A phenylalanine projects from a helix of the target, a DUF1465 family protein from Rhodospirillales, and meets side chains from the second and third helices of an 82-residue minibinder. Beyond it stretches a methionine-rich surface edged with charged residues. All structures and changes in binding described here come from a computational assessment of predicted interfaces, not from measurement.

Target sequence: MQTTAYFRGPIEETMALLVEARTFMMETEWWDRQKVDGVKGLRITNETFRLTSRLTQVMSWLMFQRAVHNGEISAEYAMENQFRLSGHDVCLDTSHSNDAVISDELRSLLNRSHKLFLRIERLETSFARTATRHSPSSNNEELDANFGHAETEH

Starting binder sequence: MTKKEIEELFEEAEDGDGSITDVLYKMFLEIIKKFKKFRGKNKDDDDDNDDKNGHEFNLAILDEIIEVYEIIEEFKKKKKKK

The two are predicted to dock like this:
């Protein structure tokens, strides 16, 4: 059982990373692109997509869990729109984080966002075991969650 | 997804039964949907401008999620204090 009831720490950490990522995109990534040709720029772009994917998933999950816990969204809405982490194939991939074209600043963001995604993934697993789904849980979105890596079939 | 559209939704929800929080969290879902749709196209993309489009899209998503979070927090402060 997690002792952090409102996820305040993870939300603050995710916001800090979101702000850092936005600043990097606005001020540094553009300059990094000016230093390299377009082919190397594609690598940088792909890794910033990975960074954004991780942070978007984590923030959305955290905000929804907090909202449900605090009663900030209606029970009807929460039951119909339960958020589950997704994009694991992109978010768990670290194979390019150490490529030479990746600056130290971007690498730091990639490393921290990866660790954050892993932690939230573990929280999701723990939360599901203790969540209020014991009674009528037969077909919310669990079938889709069972195919969290629905990769090649679609 | 303009700031003006958000303010209009806020005004309408203030007059209603208080489902403004549901609307705000729907905006998070819309951001995720946009991102997944763009990622799907980018995966099999035949567009030569990918790195430029990717940069602008990426920055827009980051801006948007930060703004939605801040709006939600401002709304919570108003509701708690008043």
């Amino acid at each position: 059982m997690q002792t952090t009831a409102y996820f305040r720490g993870p939300i603050e950490e995710t916001m800090a990373l979101l702000v850092e990522a936005r600043t990097f995109m606005m001020e540094t990534e553009w300059w990094d692109r000016q230093k390299v040709d377009g082919v190397k720029g594609l690598r940088i772009t792909n890794e910033t997509f990975r960074l954004t994917s991780r942070l978007t998933q984590v923030m959305s999950w955290l905000m929804f869990q907090r909202a449900v816990h605090n009663g900030e969204i209606s029970a009807e809405y929460a039951m119909e729109n339960q958020f589950r982490l997704s994009g694991h194939d992109v978010c768990l991939d670290t194979s390019h984080s150490n490529d030479a074209v990746i600056s130290d600043e971007l690498r730091s963001l990639l490393n921290r966002s990866h660790k954050l995604f892993l932690r939230i993934e573990r929280l999701e697993t723990s939360f599901a075991r203790t969540a209020t789904r014991h009674s009528p849980s037969s077909n919310n979105e669990e079938l889709d969650a069972n195919f969290g890596h629905a990769e090649t079939e679609h | 997804m303009t700031k003006k559209e958000i303010e209009e939704l806020f005004e309408e929800a203030e007059d209603g039964d208080g489902s403004i929080t549901d609307v705000l969290y729907k905006m998070f879902l819309e951001i995720i949907k946009k991102f997944k749709k763009f990622r799907g196209k980018n995966k099999d993309d035949d567009d030569d401008n990918d790195d430029k489009n990717g940069h602008e899209f990426n920055l827009a998503i980051l801006d948007e999620i930060i703004e939605v979070y801040e709006i939600i927090e401002e709304f919570k402060k108003k509701k708690k204090k008043k």

Each mutant is built on, and compared with, the best design so far, called the template. Substituted positions always belong to the binder.

## Mutant 1: positions 62, 63 and 69

Changing L to M at position 62, D to K at 63 and Y to W at 69 gives a far poorer predicted binder. The lysine replaces a salt bridge to target R22 with a like charge, the methionine reaches further to target L51 and L55, and the tryptophan loses target I11. Binder N58 also gives up its hydrogen bonds to target T48 and T52. Any of these changes could contribute.

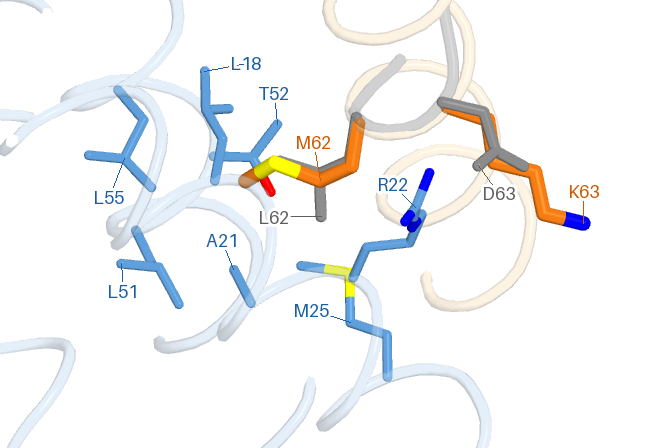
L to M at 62 and D to K at 63 near target R22, L51 and L55, with old side chains gray, new ones orange and target residues blue. Throughout, dashed lines are the polar contacts of just the one model drawn; only those that persist from model to model count as bonds in the text.

## Mutant 2: positions 39, 55 and 73

With R to W at position 39, H to F at 55 and E to W at 73, the mutant scores far below the template. Originally, the arginine rests against target F49 and V90, the histidine hydrogen-bonds to target E29, and the glutamate pairs with target R66. The mutant cannot be placed reliably on the target, so there are no new contacts to explain the drop.

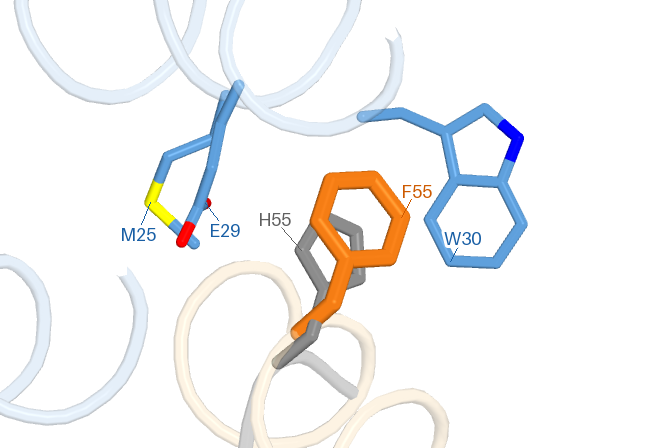
H to F at 55, with target M25, E29 and W30.

## Mutant 3: positions 54 and 65

Together, G to V at position 54 and I to T at 65 are predicted to be beneficial. Valine covers target T45 and F49, which glycine only grazes, while threonine keeps target L18 and M59 but releases T56. Added nonpolar contact and a steadier helix without glycine are plausible causes, though neither substitution is tested alone. This mutant becomes the template.

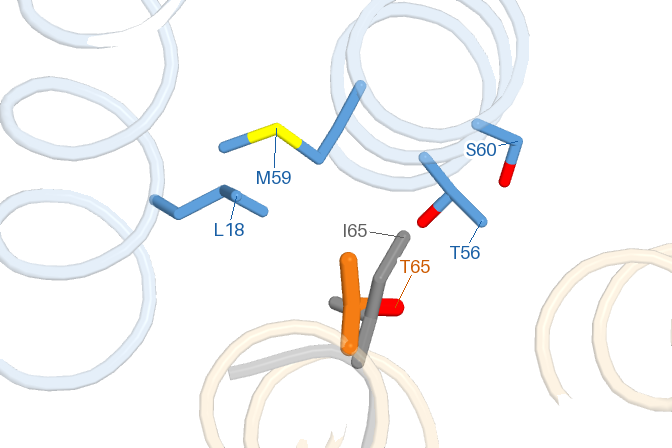
I to T at 65, with target L18, T56 and M59.

## Mutant 4: positions 25, 35 and 42

The combination of Y to I at position 25, F to N at 35 and N to I at 42 is predicted to bind better. Position 25 leaves target M63, A67 and E72, keeping I73 and gaining F83, while binder T21 takes up a hydrogen bond to the E72 side chain. The new asparagine stays against target F49 and hydrogen-bonds to S53. Position 42 makes no lasting contact in either form. The gain may reflect a closer match of polar groups, and all three substitutions pass into the template.

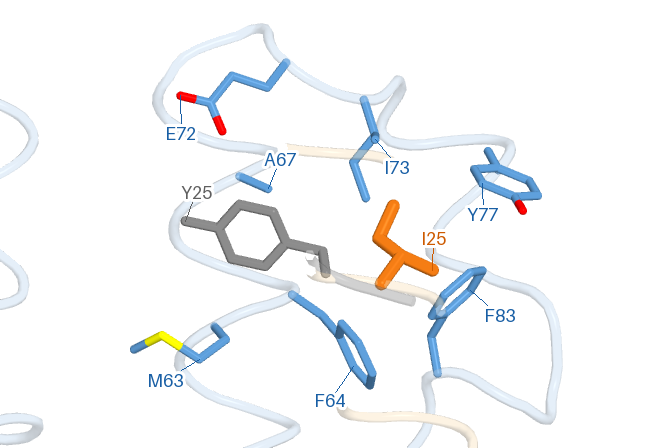
Y to I at 25, with target M63, E72, I73 and F83.

## Mutant 5: positions 21, 29 and 55

Substituting T to N at position 21, L to N at 29 and H to V at 55 is expected to hurt greatly. Position 21 still bonds to target E72, now through that residue's backbone. Position 29, however, largely withdraws from target F64, Q82 and F83, and valine cannot keep the hydrogen bond to target E29. Binder F28 and I32 also lose target F64, suggesting that uncovering this aromatic patch is costly.

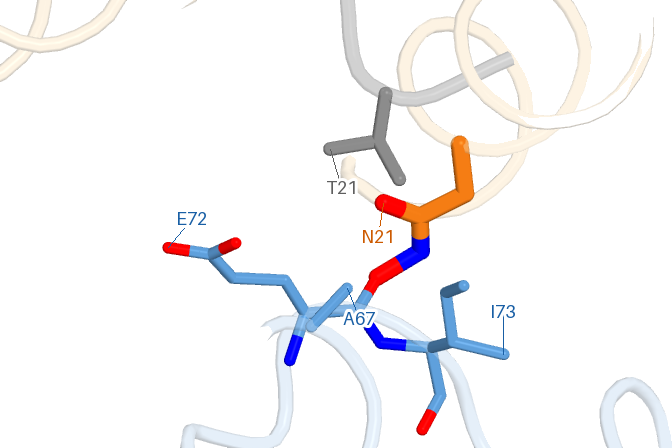
T to N at 21, with target A67, E72 and I73.

## Mutant 6: positions 32 and 39

I to R at position 32 with R to S at 39 is predicted to be neutral. The new arginine keeps isoleucine's contacts with target S60 and F64 and adds hydrogen bonds to Q57, S60 and nearby backbone. Serine retains target F49 but loses V90 and the salt bridge to D89. Gain and loss may cancel, or both may be small. The template is unchanged.

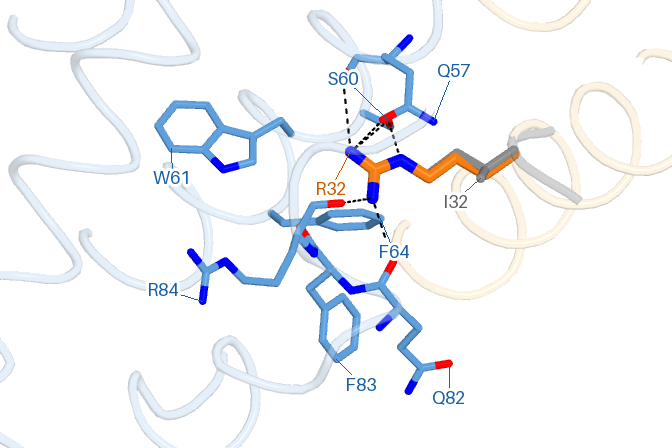
I to R at 32, with target Q57, S60 and F64.

## Mutant 7: positions 36 and 72

A mutant carrying K to R at position 36 and I to V at 72 scores about level with the template. The lysine's hydrogen bond to target S86 disappears, as does the isoleucine's glancing contact with target R66. Neither seems to contribute much, as is common where water competes for an interface's edge.

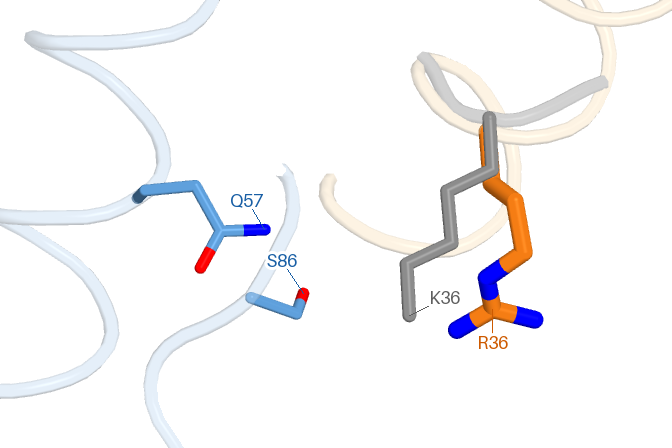
K to R at 36, with target Q57 and S86.

## Mutant 8: positions 54, 63 and 73

V to Q at position 54, D to Y at 63 and E to N at 73 are jointly predicted to be strongly deleterious. Glutamine sits more loosely than valine against target T45, and the salt bridges to target R22 and R66 vanish together. Binder N58 also loses its hydrogen bond to target T52, and binder F57 leaves target F49. The damage appears to be spread along the third helix.

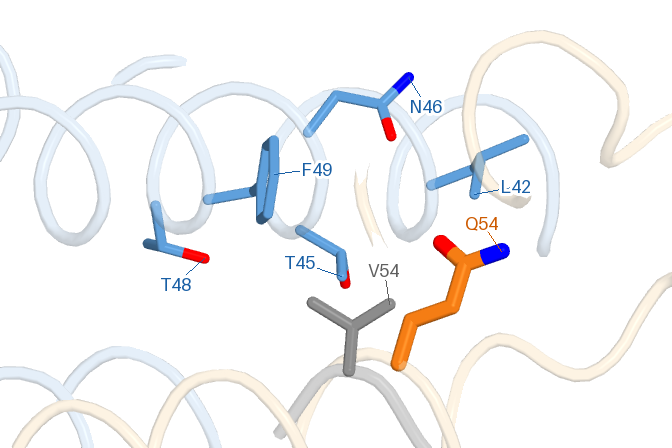
V to Q at 54, with target T45, N46 and F49.

## Mutant 9: positions 39 and 73

Little change in binding is expected from R to Y at position 39 and E to N at 73. Tyrosine preserves the nonpolar contacts with target F49 and V90, while the salt bridges to target D89 and R66 are lost. Those ion pairs look dispensable, so asparagine at 73 is unlikely to explain mutant 8 by itself.

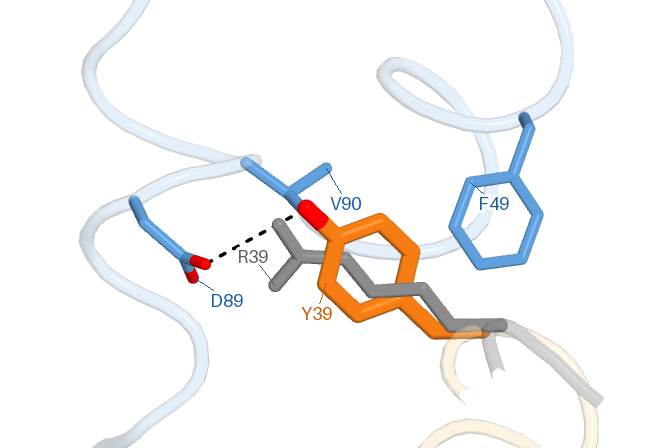
R to Y at 39, with target F49, D89 and V90.

## Mutant 10: positions 28, 55 and 57

With F to H at position 28, H to W at 55 and F to V at 57, predicted binding stays about the same. Histidine keeps a ring against target M63 and F64 and adds a hydrogen bond to S60. Tryptophan trades the bond to target E29 for one to the M25 backbone and reaches W30, perhaps offsetting valine's loss of target F49. Binder N58 loses its bond to target T48 but keeps that to T52.

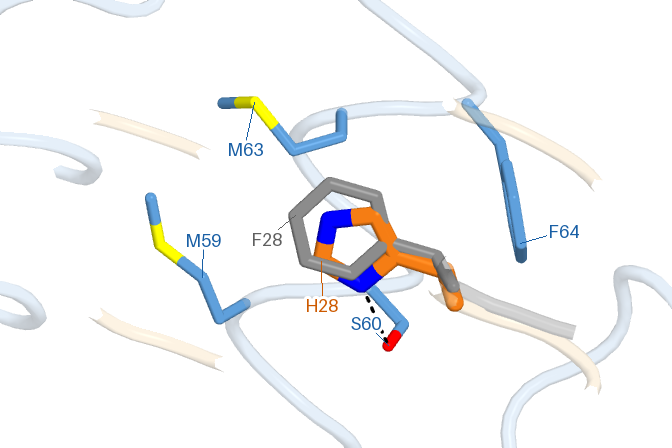
F to H at 28, with target M59, S60, M63 and F64.

## Mutant 11: positions 39, 58 and 62

Changing R to M at position 39, N to W at 58 and L to N at 62 yields a poorer predicted binder. Methionine drops the salt bridge to target D89, a loss tolerated earlier, so the other substitutions are likelier causes. Tryptophan lies against target M25 and F49 without asparagine's bonds to T48 and T52. Position 62 gains a bond to the backbone of target L18 but surrenders leucine's fit against A21, R22 and T52.

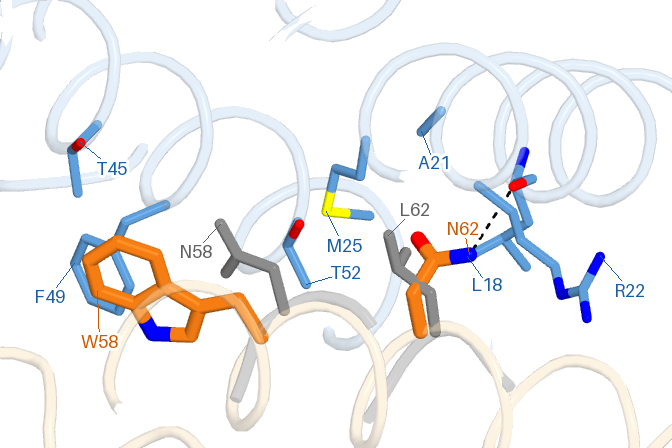
N to W at 58 and L to N at 62, with target L18, M25, F49 and T52.

## Mutant 12: positions 65 and 69

T to L at position 65 and Y to L at 69 are predicted to be neutral as a pair. Position 65 holds target L18 and exchanges M59 for T56. Leucine at 69 loses target I11 but still meets M15, M59 and M63, whose flexible side chains apparently accept an aliphatic partner in place of a ring.

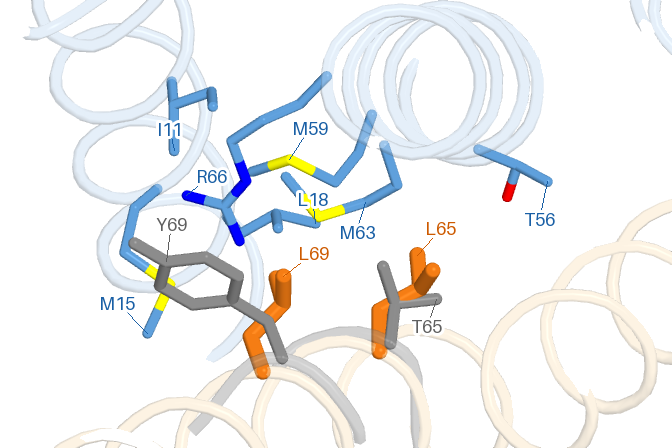
T to L at 65 and Y to L at 69, with target M15, L18, T56, M59 and M63.

## Mutant 13: positions 28 and 57

The mutant with F to E at position 28 and F to W at 57 is predicted to bind far worse. Tryptophan maintains the contact with target F49. Glutamate hydrogen-bonds to target S60, as histidine does in mutant 10, but brings a charge against nonpolar M63 and F64. Stripping water from that carboxylate is a likely penalty, although binder T21 also loses its bond to target E72.

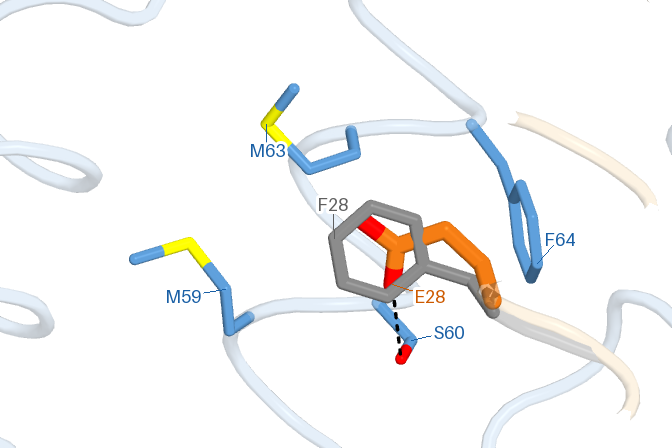
F to E at 28, with target S60, M63 and F64.

## Mutant 14: positions 25, 63 and 65

I to L at position 25, D to T at 63 and T to L at 65 are expected, in combination, neither to help nor to hurt. The leucines keep the existing contacts and add target F64 and T56, respectively. Threonine forfeits the salt bridge to target R22, which is therefore probably either modest in value or offset by the extra packing.

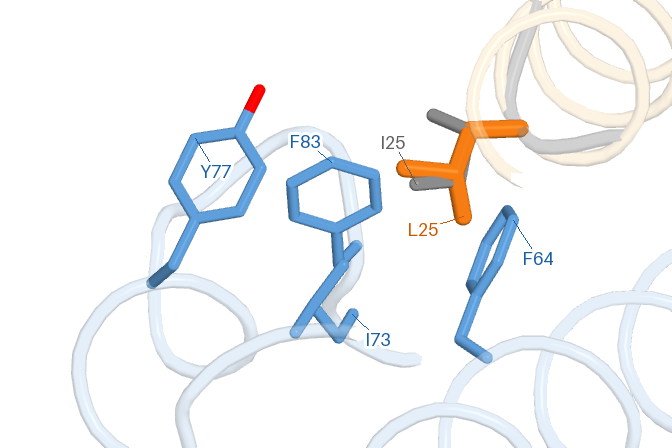
I to L at 25, with target F64, I73 and F83.

## Mutant 15: positions 59 and 69

Pairing L to G at position 59 with Y to W at 69 scores below the template. Glycine removes most of leucine's contact with target M25 and M26 and may loosen the helix. Tryptophan keeps tyrosine's partners and adds target R66. As in mutant 1, which shares this tryptophan, binder N58 loses its bonds to target T48 and T52, so the larger ring may also be responsible.

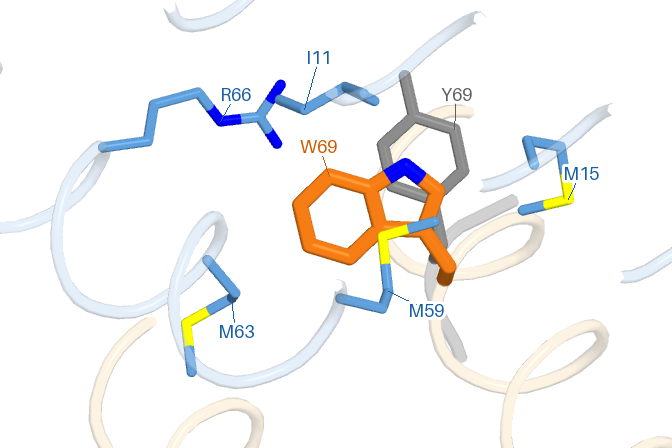
Y to W at 69, with target I11, M15, M59, M63 and R66.

## Mutant 16: positions 32, 51 and 73

After I to Q at position 32, D to N at 51 and E to D at 73, the design is a comparable predicted binder. Glutamine leaves target F64 but hydrogen-bonds to Q57, S60 and the T56 backbone. Asparagine keeps the bond to target T45 without the salt bridge to R33, and the shorter aspartate no longer engages target R66. The new hydrogen bonds may compensate.

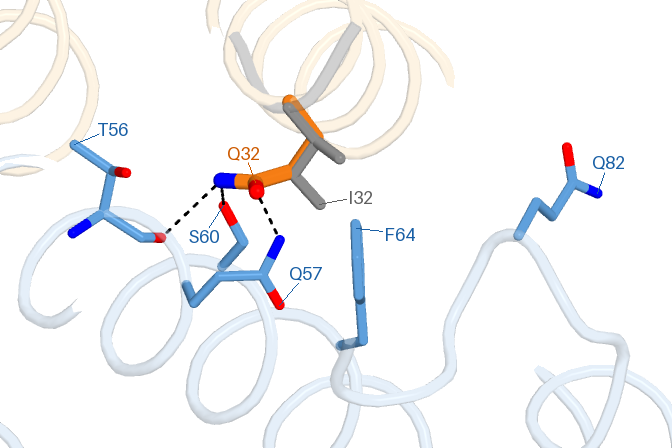
I to Q at 32, with target T56, Q57, S60 and F64.

## Mutant 17: positions 29, 54 and 65

L to H at position 29, V to S at 54 and T to I at 65 leave predicted binding essentially unchanged. Unlike asparagine in mutant 5, histidine preserves contact with target F64, Q82 and F83, and it bonds to the Q82 backbone. Serine only brushes target T45, while isoleucine regains target T56. Neither valine at 54 nor threonine at 65 seems essential in this setting.

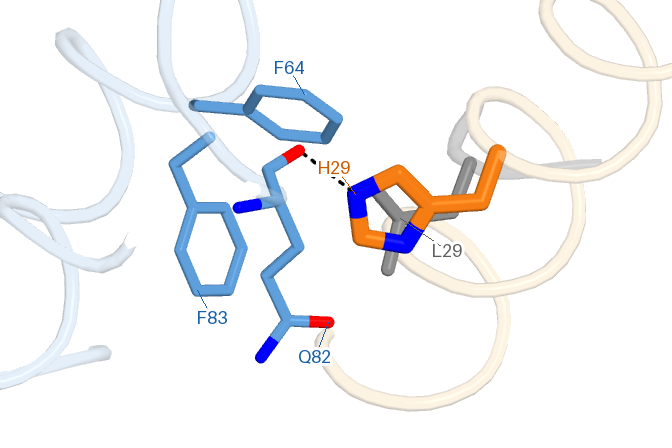
L to H at 29, with target F64, Q82 and F83.

## What the target favors

The best design overall is mutant 4, a far better predicted binder than the start, with a confidently modelled interface. It carries Y to I at position 25, F to N at 35, N to I at 42, G to V at 54 and I to T at 65.

Final binder sequence: MTKKEIEELFEEAEDGDGSITDVLIKMFLEIIKKNKKFRGKIKDDDDDNDDKNVHEFNLAILDETIEVYEIIEEFKKKKKKK

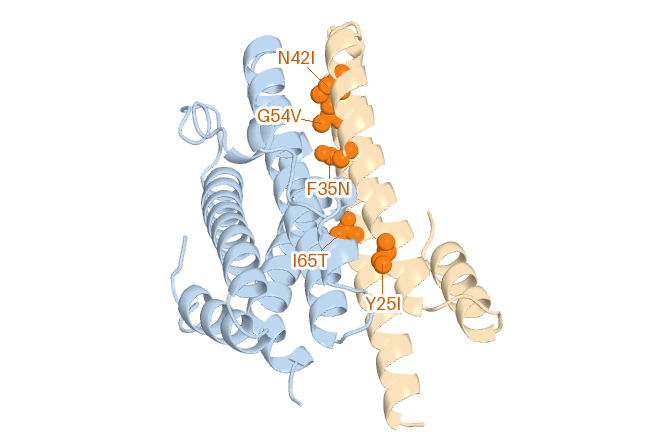
The final complex, with the target pale blue, the binder pale orange and side chains that differ from the start as orange spheres.

Because substitutions always come in groups, preferences at single positions are inferences. On the binder's second helix, the predictions favor an aliphatic residue at 25, an uncharged ring at 28, and leucine or histidine at 29, together covering target M63, F64, I73 and F83. Asparagine at 35 suits target S53 beside F49, and position 32 accepts isoleucine or a long polar side chain.

On the third helix, they favor asparagine at 58: every mutant seen to lose its hydrogen bond to target T52 scores below its template. Around it they favor a compact side chain at 54, leucines at 59 and 62, and tyrosine or leucine at 69 against the target's methionines. Binder I66 lies on the same nonpolar surface but is never varied.

The salt bridges from binder positions 39, 51, 63 and 73 each appear replaceable. The predictions argue against a carboxylate at 28 and, less certainly, against asparagine at 29, glycine at 59, lysine or tyrosine at 63, and tryptophan at 69.